User: The target is a polyketide cyclase: MLPARTYSISIDRDWQALYDRIWRPEIFPKWASGLAESNLRQDGDRWLADGPEGPVAIRFTPHNAFGVMDHYVDTGSGTEIHVPLRVIANGHGAEVMLTLFRQPGMDDEMFARDAKWITRDLRALKAFAMA
The starting binder is a nanobody, numbered sequentially: QVQLAESGGGLVQPGGSLRLSCSASGGFSLFKEMGWYRQAPGKQRELVASIIISDDGDTNYADSVKGRFTISRDNVEKRVYLEMNNLKPEDTAVYYCNAFLYYVDYWGQGTQVTVSS

Predicted complex (target, then binder):
Amino acid sequence: MLPARTYSISIDRDWQALYDRIWRPEIFPKWASGLAESNLRQDGDRWLADGPEGPVAIRFTPHNAFGVMDHYVDTGSGTEIHVPLRVIANGHGAEVMLTLFRQPGMDDEMFARDAKWITRDLRALKAFAMA
Amino acid sequence: QVQLAESGGGLVQPGGSLRLSCSASGGFSLFKEMGWYRQAPGKQRELVASIIISDDGDTNYADSVKGRFTISRDNVEKRVYLEMNNLKPEDTAVYYCNAFLYYVDYWGQGTQVTVSS
Repeated sequence: MLPARTYSISIDRDWQALYDRIWRPEIFPKWASGLAESNLRQDGDRWLADGPEGPVAIRFTPHNAFGVMDHYVDTGSGTEIHVPLRVIANGHGAEVMLTLFRQPGMDDEMFARDAKWITRDLRALKAFAMA
Repeated sequence: QVQLAESGGGLVQPGGSLRLSCSASGGFSLFKEMGWYRQAPGKQRELVASIIISDDGDTNYADSVKGRFTISRDNVEKRVYLEMNNLKPEDTAVYYCNAFLYYVDYWGQGTQVTVSS
């Protein structure tokens, strides 16, 4: 069981309308900093992103009724990193939640760095959603 | 294959200066953040300095090096530098270039810095 922290951001948009706008893999590069320069492209039932050691495979969650838009990053080392990402109702608006799992070998500074980037990405998602 | 390659290490007297360079052939623009870690014999690896590659170039420094070390980037030459001034024996370590993308860290082979009193 890994230590985990969940980061969230409130967006003043109907949660179903928001989810329908952002769930598609093609939209992630518009707000997710790790994918912005990645040339994210479909390859059958998976997606490829440019990586420093060649293409990186990513699996995204199909559209669903529950606001789930998780993705899974295959780093090529036999390890797949799960990135839970959910949209839920918050009154007449939405709450977007991302869970960060502390991977084995991460010290406090590495985990805090990851959290910094997640927080920045969620702010970028809100800006995209409000534009 | 993309590799991180460090250079600029060496032997220097206390109070001296060194400039470390890290090149990232291919993939440089993909990284979110790059930086320098160091490891002295018998100690854990620790952050020295980091810089954002994919955005405004914000920097972060370990308290022990603030005011003495400066990290910078050159996105055209695809390099990250560490300017180390007023070096102390406590700065003796292997210095590793680090790059971060997709929740994954990439590491160079390291360059030795020795500050001999």
How does it sit?

Expert: The binder's CDR3 reaches in with Y102 and Y103 against hydrophobic target strand residues, including V56, V73, I81 and V83. Its F100, D105 and E33 (in CDR1) meet the target helix carrying R113, K116 and W117, while L30, F31 and Y106 lie around the target's P52 loop. All structures and binding outcomes here are computed, not measured.

User: In CDR1, L30 rests on the target's E37, D50 and G51. Is binding preserved, improved or reduced following L30K?

Expert: Preserved, by prediction. Lysine only grazes those residues, and forming no salt bridge with the acids may explain why it adds nothing.

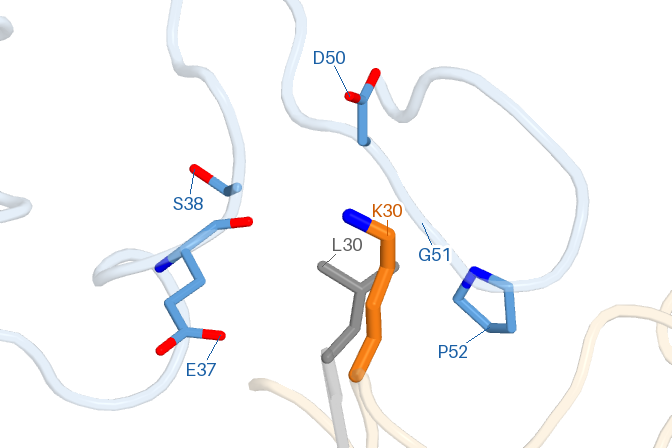
L30K near target E37, D50 and G51, with the old side chain gray, the new one orange and target residues blue. These views use one predicted model apiece and draw its polar contacts as dashes; only those that persist from model to model count as bonds in the text.

User: E33 touches the target's R113, salt-bridges K116 and hydrogen-bonds to W117. Hypothetically, would E33P make binding worse or better?

Expert: Worse, as modelled. Proline touches R113 and W117 but cannot make either polar bond, which probably accounts for the loss.

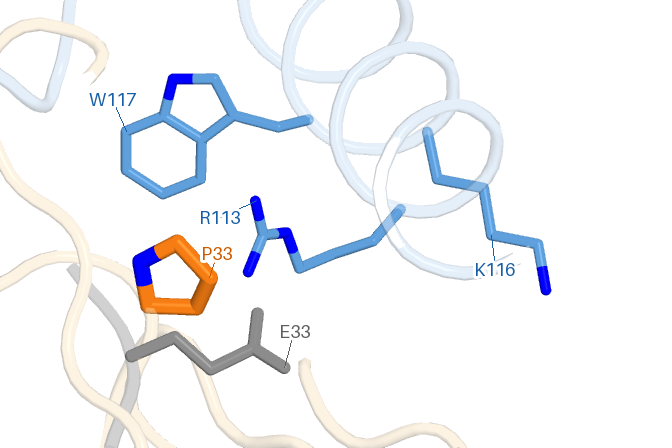
E33P beside target R113, K116 and W117.

User: S54 in CDR2 has no steady contact, and L101 in CDR3 touches the target's G34. Is the interaction likely to be reinforced by S54I/L101I?

Expert: Yes, predicted to be reinforced, making this the running best. I54 reaches the target's S33 and W117, and I101 shifts to P52. Added hydrophobic contact may help, though the credit can't be divided.

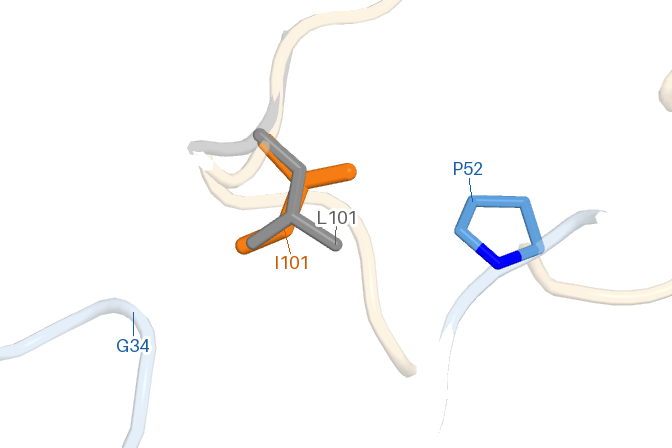
L101I with target G34 and P52.

User: F31 in CDR1 leans on the target's P52. Is F31Y an upgrade?

Expert: No, a predicted sidegrade. Tyrosine keeps that contact, and its hydroxyl apparently finds no partner.

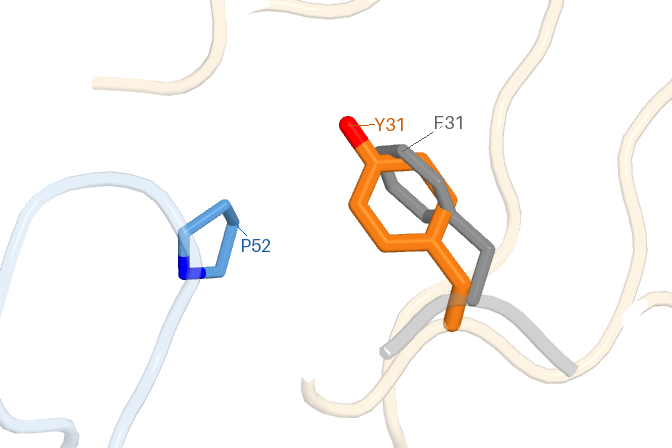
F31Y against target P52.

User: In the running best, CDR2's D55 pairs with the target's R120, and CDR3's V104 grazes T75. What does D55Y/V104Q do to binding?

Expert: It is predicted to reduce it. Y55 lies on the target's S33 and W117, and Q104 on T75. The R120 salt bridge goes, as does the binder's E33 bridge to K116, perhaps outweighing the new packing.

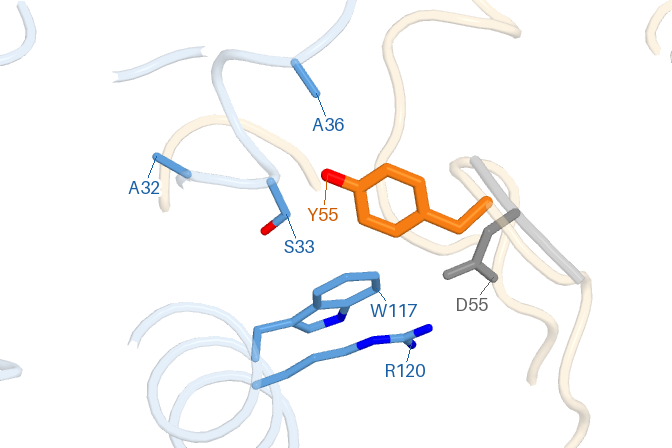
D55Y near target S33, W117 and R120.

User: D105 touches the target's M110 and salt-bridges R113. Would D105S be worse or better?

Expert: Worse, in the prediction. Serine hydrogen-bonds to R113, but a neutral group is probably a poor substitute for the charge, even with new framework bonds to the target's D107 and E109.

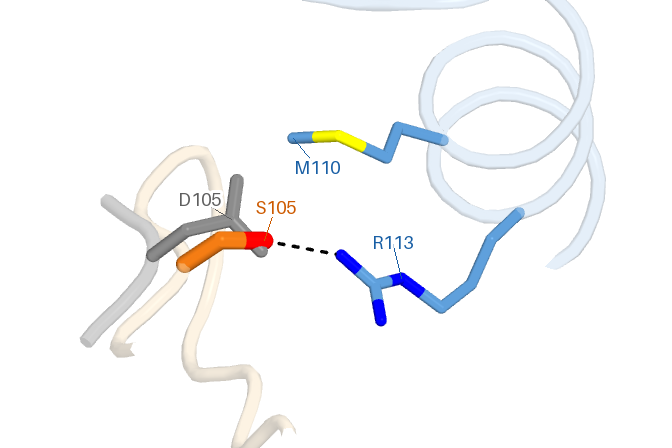
D105S with target M110 and R113.

User: Back to F31, on the target's P52: is F31H likely to reinforce the interaction?

Expert: No, it is computed to stay as is. Histidine only brushes P52, while the binder's Q3, S25 and L30 gain contacts. The position seems tolerant of different rings.

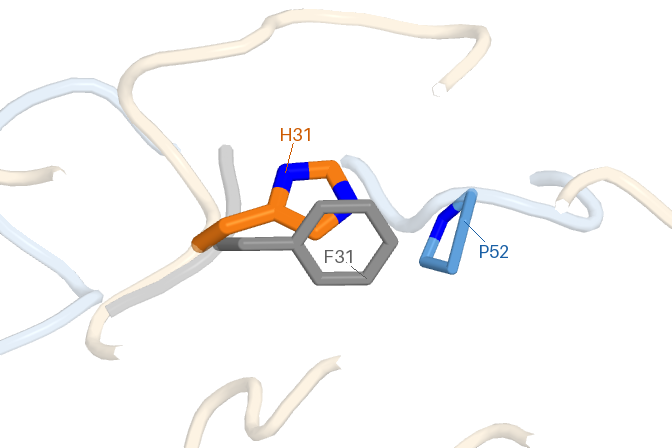
F31H beside target P52.

User: Y106, ending CDR3, lies against the target's P52 and E53. Is Y106F an upgrade?

Expert: No, more of a sidegrade as modelled. Phenylalanine keeps both contacts, so the hydroxyl looks dispensable.

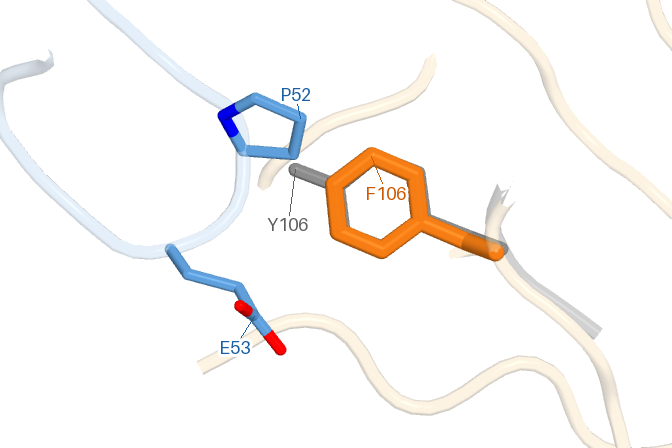
Y106F against target P52 and E53.

User: With that same tyrosine on P52 and E53, is binding preserved, improved or reduced following Y106D?

Expert: Improved, by prediction, and this becomes the running best. Aspartate has no steady contact, but the binder's S25 now hydrogen-bonds to the target's E53, and L30 reaches A49 and V56. Removing the ring may let CDR1 resettle; aspartate's own contacts don't explain the gain.

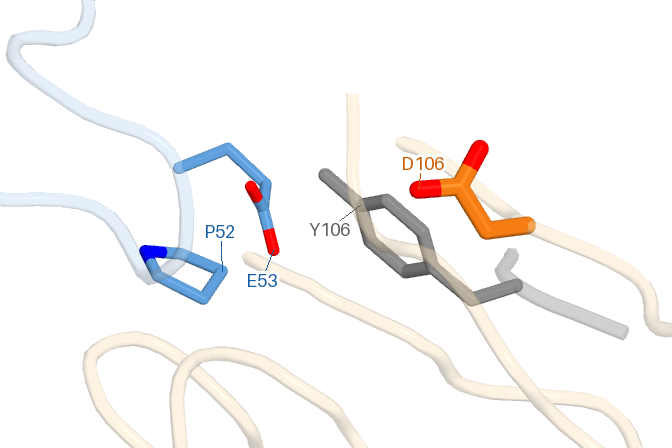
Y106D near target P52 and E53.

User: E33 bonds to the target's K116 and W117, and D55 to R120. Would E33L/D55N make the binder worse or better?

Expert: Worse, the prediction says. Leucine rests on R113 and W117 without polar bonds, and asparagine has no steady partner. Losing both salt bridges to this basic helix is the likely cause.

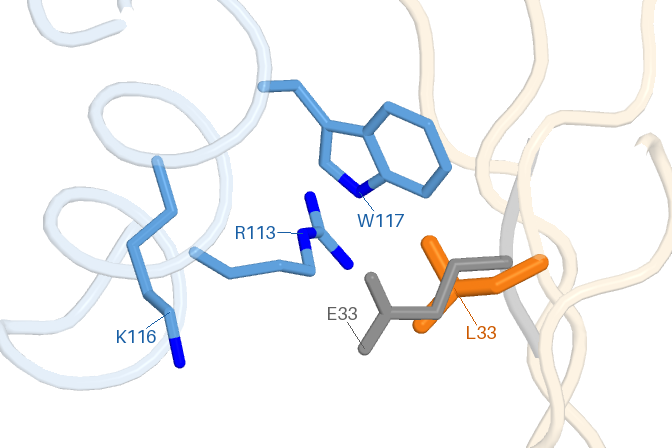
E33L beside target R113, K116 and W117.

User: F100 nestles against the target's R113, D114 and W117. Is F100R likely to reinforce the interaction?

Expert: No, it is predicted to undermine it severely. No reliable pose emerges, so there are no contacts to read. Plausibly, arginine gives up aromatic packing and puts positive charge beside R113.

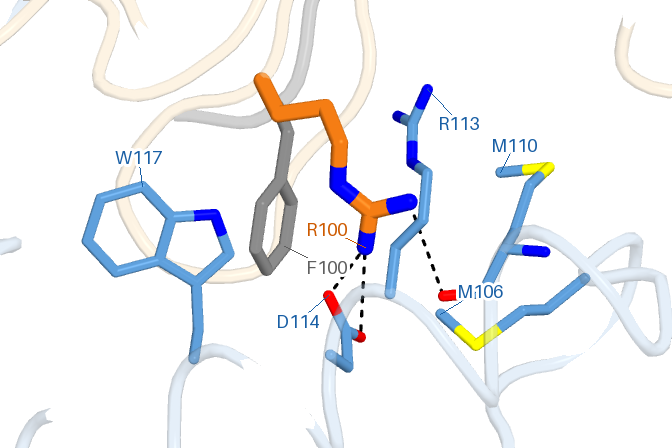
F100R with target R113, D114 and W117.

User: Y102 touches the target's L35, I58 and V73 and hydrogen-bonds to H71; Y103 touches I81, V83 and I118. Is Y102F/Y103F an upgrade?

Expert: No, a large predicted downgrade. F102 touches only G34 and L35, while F103 sits on V83, L100 and I118. The lost H71 bond may have held the loop in place, but this step cannot separate the two hydroxyls.

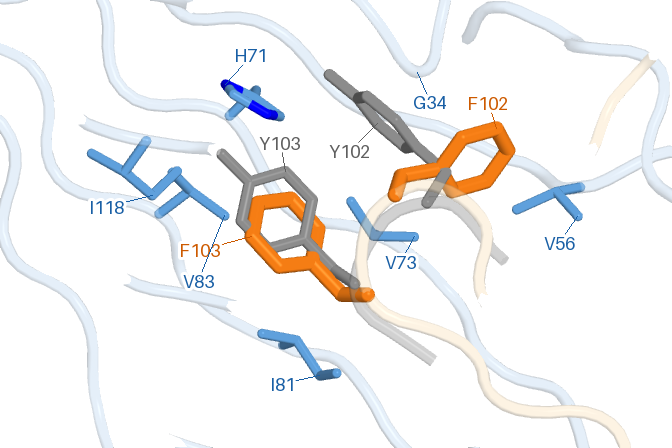
Y102F/Y103F among target G34, H71, V73, I81, V83 and I118.

User: I101 skims the target's P52, and V104 touches T75. How does binding respond to I101W/V104I?

Expert: It improves in the model, giving a new running best. W101 spreads across target residues A49 to P52 and V56, and hydrogen-bonds to the G34 backbone. I104 meets V56 and V73. Together, the larger side chains probably fill underused space.

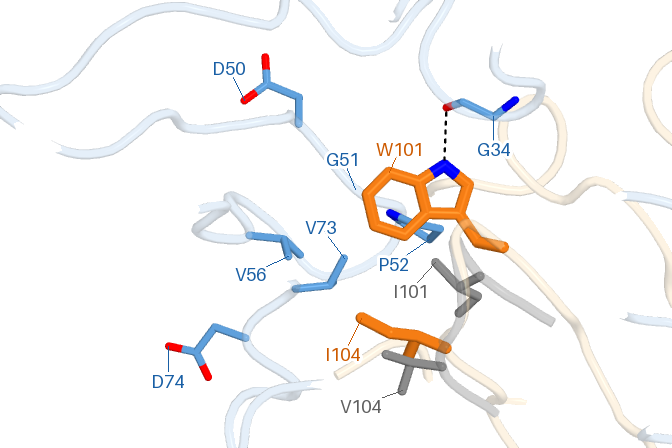
I101W/V104I with target G34, D50, G51, P52, V56 and V73.

User: F100 sits on the target's R113, D114 and W117, and D105 pairs with R113. Hypothetically, is F100I/D105Y worse or better?

Expert: Worse, as computed. I100 keeps only R113. Y105 touches the target's M106 and hydrogen-bonds to D114 and the M110 backbone. Those gains seem not to repay the lost ring at 100 and charge at 105, even though the binder's E33 now pairs with R113.

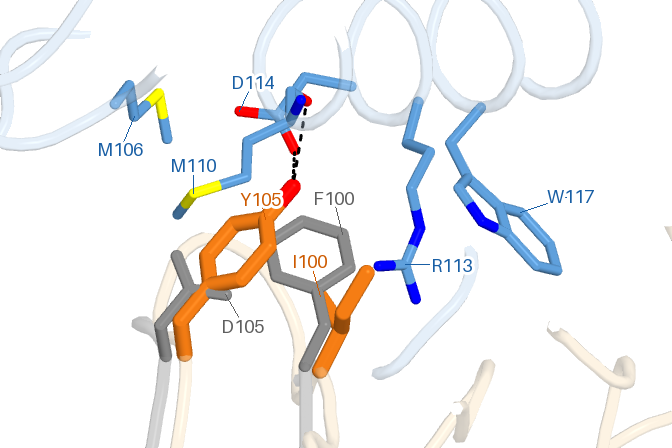
F100I/D105Y along target M106, M110, R113, D114 and W117.

User: G27 in CDR1 just brushes the target's P52. Is G27T likely to reinforce the interaction?

Expert: No, the prediction leaves it as is. Threonine makes no steady contact, suggesting a peripheral position.

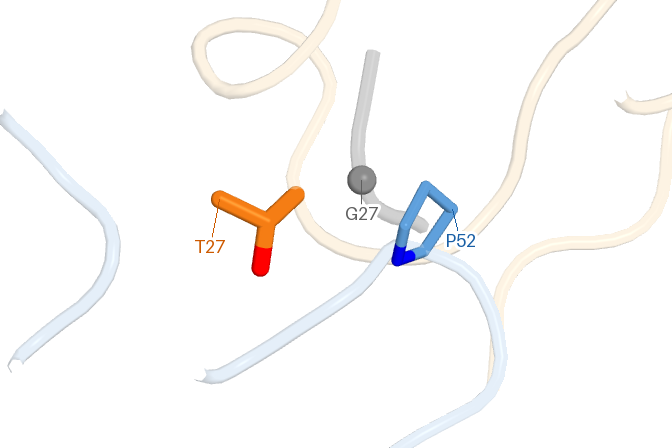
G27T near target P52.

User: E33 still bonds to the target's K116 and W117, and Y103 rests on I81 and V83. Is E33G/Y103I an upgrade?

Expert: No, a steep downgrade by prediction. Glycine loses touch with the target, and isoleucine meets V73 and I81 but not V83. Weakening the helix and strand contacts at once may explain the size of the drop.

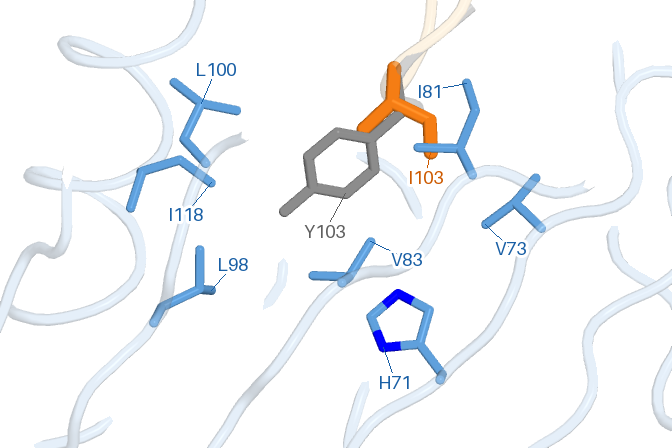
Y103I among target V73, I81 and V83.

User: Which design comes out best overall?

Expert: The one carrying S54I/L101W/V104I/Y106D relative to the start: QVQLAESGGGLVQPGGSLRLSCSASGGFSLFKEMGWYRQAPGKQRELVASIIIIDDGDTNYADSVKGRFTISRDNVEKRVYLEMNNLKPEDTAVYYCNAFWYYIDDWGQGTQVTVSS
It is predicted to bind far better than the starting design, with a confidently modelled interface.

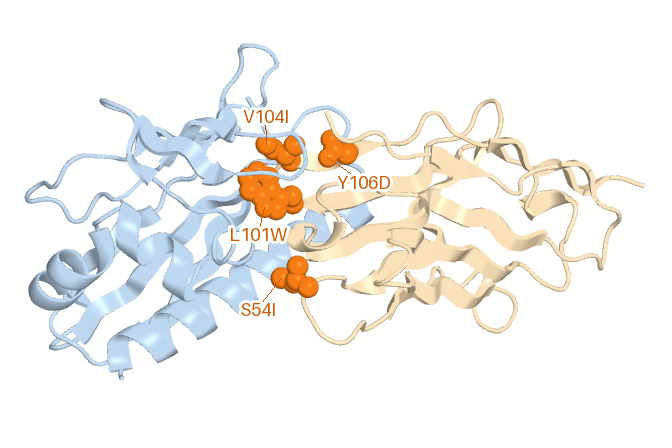
The final complex, target pale blue and binder pale orange, with side chains that differ from the start as orange spheres.

User: So what does this target want from a binder?

Expert: The predictions favor a large, ring-rich CDR3: F100 against the target's R113 and W117, W101 across the P52 loop, Y102 bonded to H71, and Y103 and I104 on the hydrophobic strands. They also favor acids at binder positions 33, 105 and 55, facing the target's K116, R113 and R120. I54 adds hydrophobic contact with W117. Support for the choices at 54, 55 and 101 to 104 comes only from paired swaps.

Binder positions 27, 30 and 31 tolerate the swaps tried. At 106, aspartate is favored over a ring, although it ends up near the like charge of the target's E53. The predictions argue against neutralizing the acids facing the helix, putting arginine at 100, or stripping the hydroxyls from Y102 and Y103 together.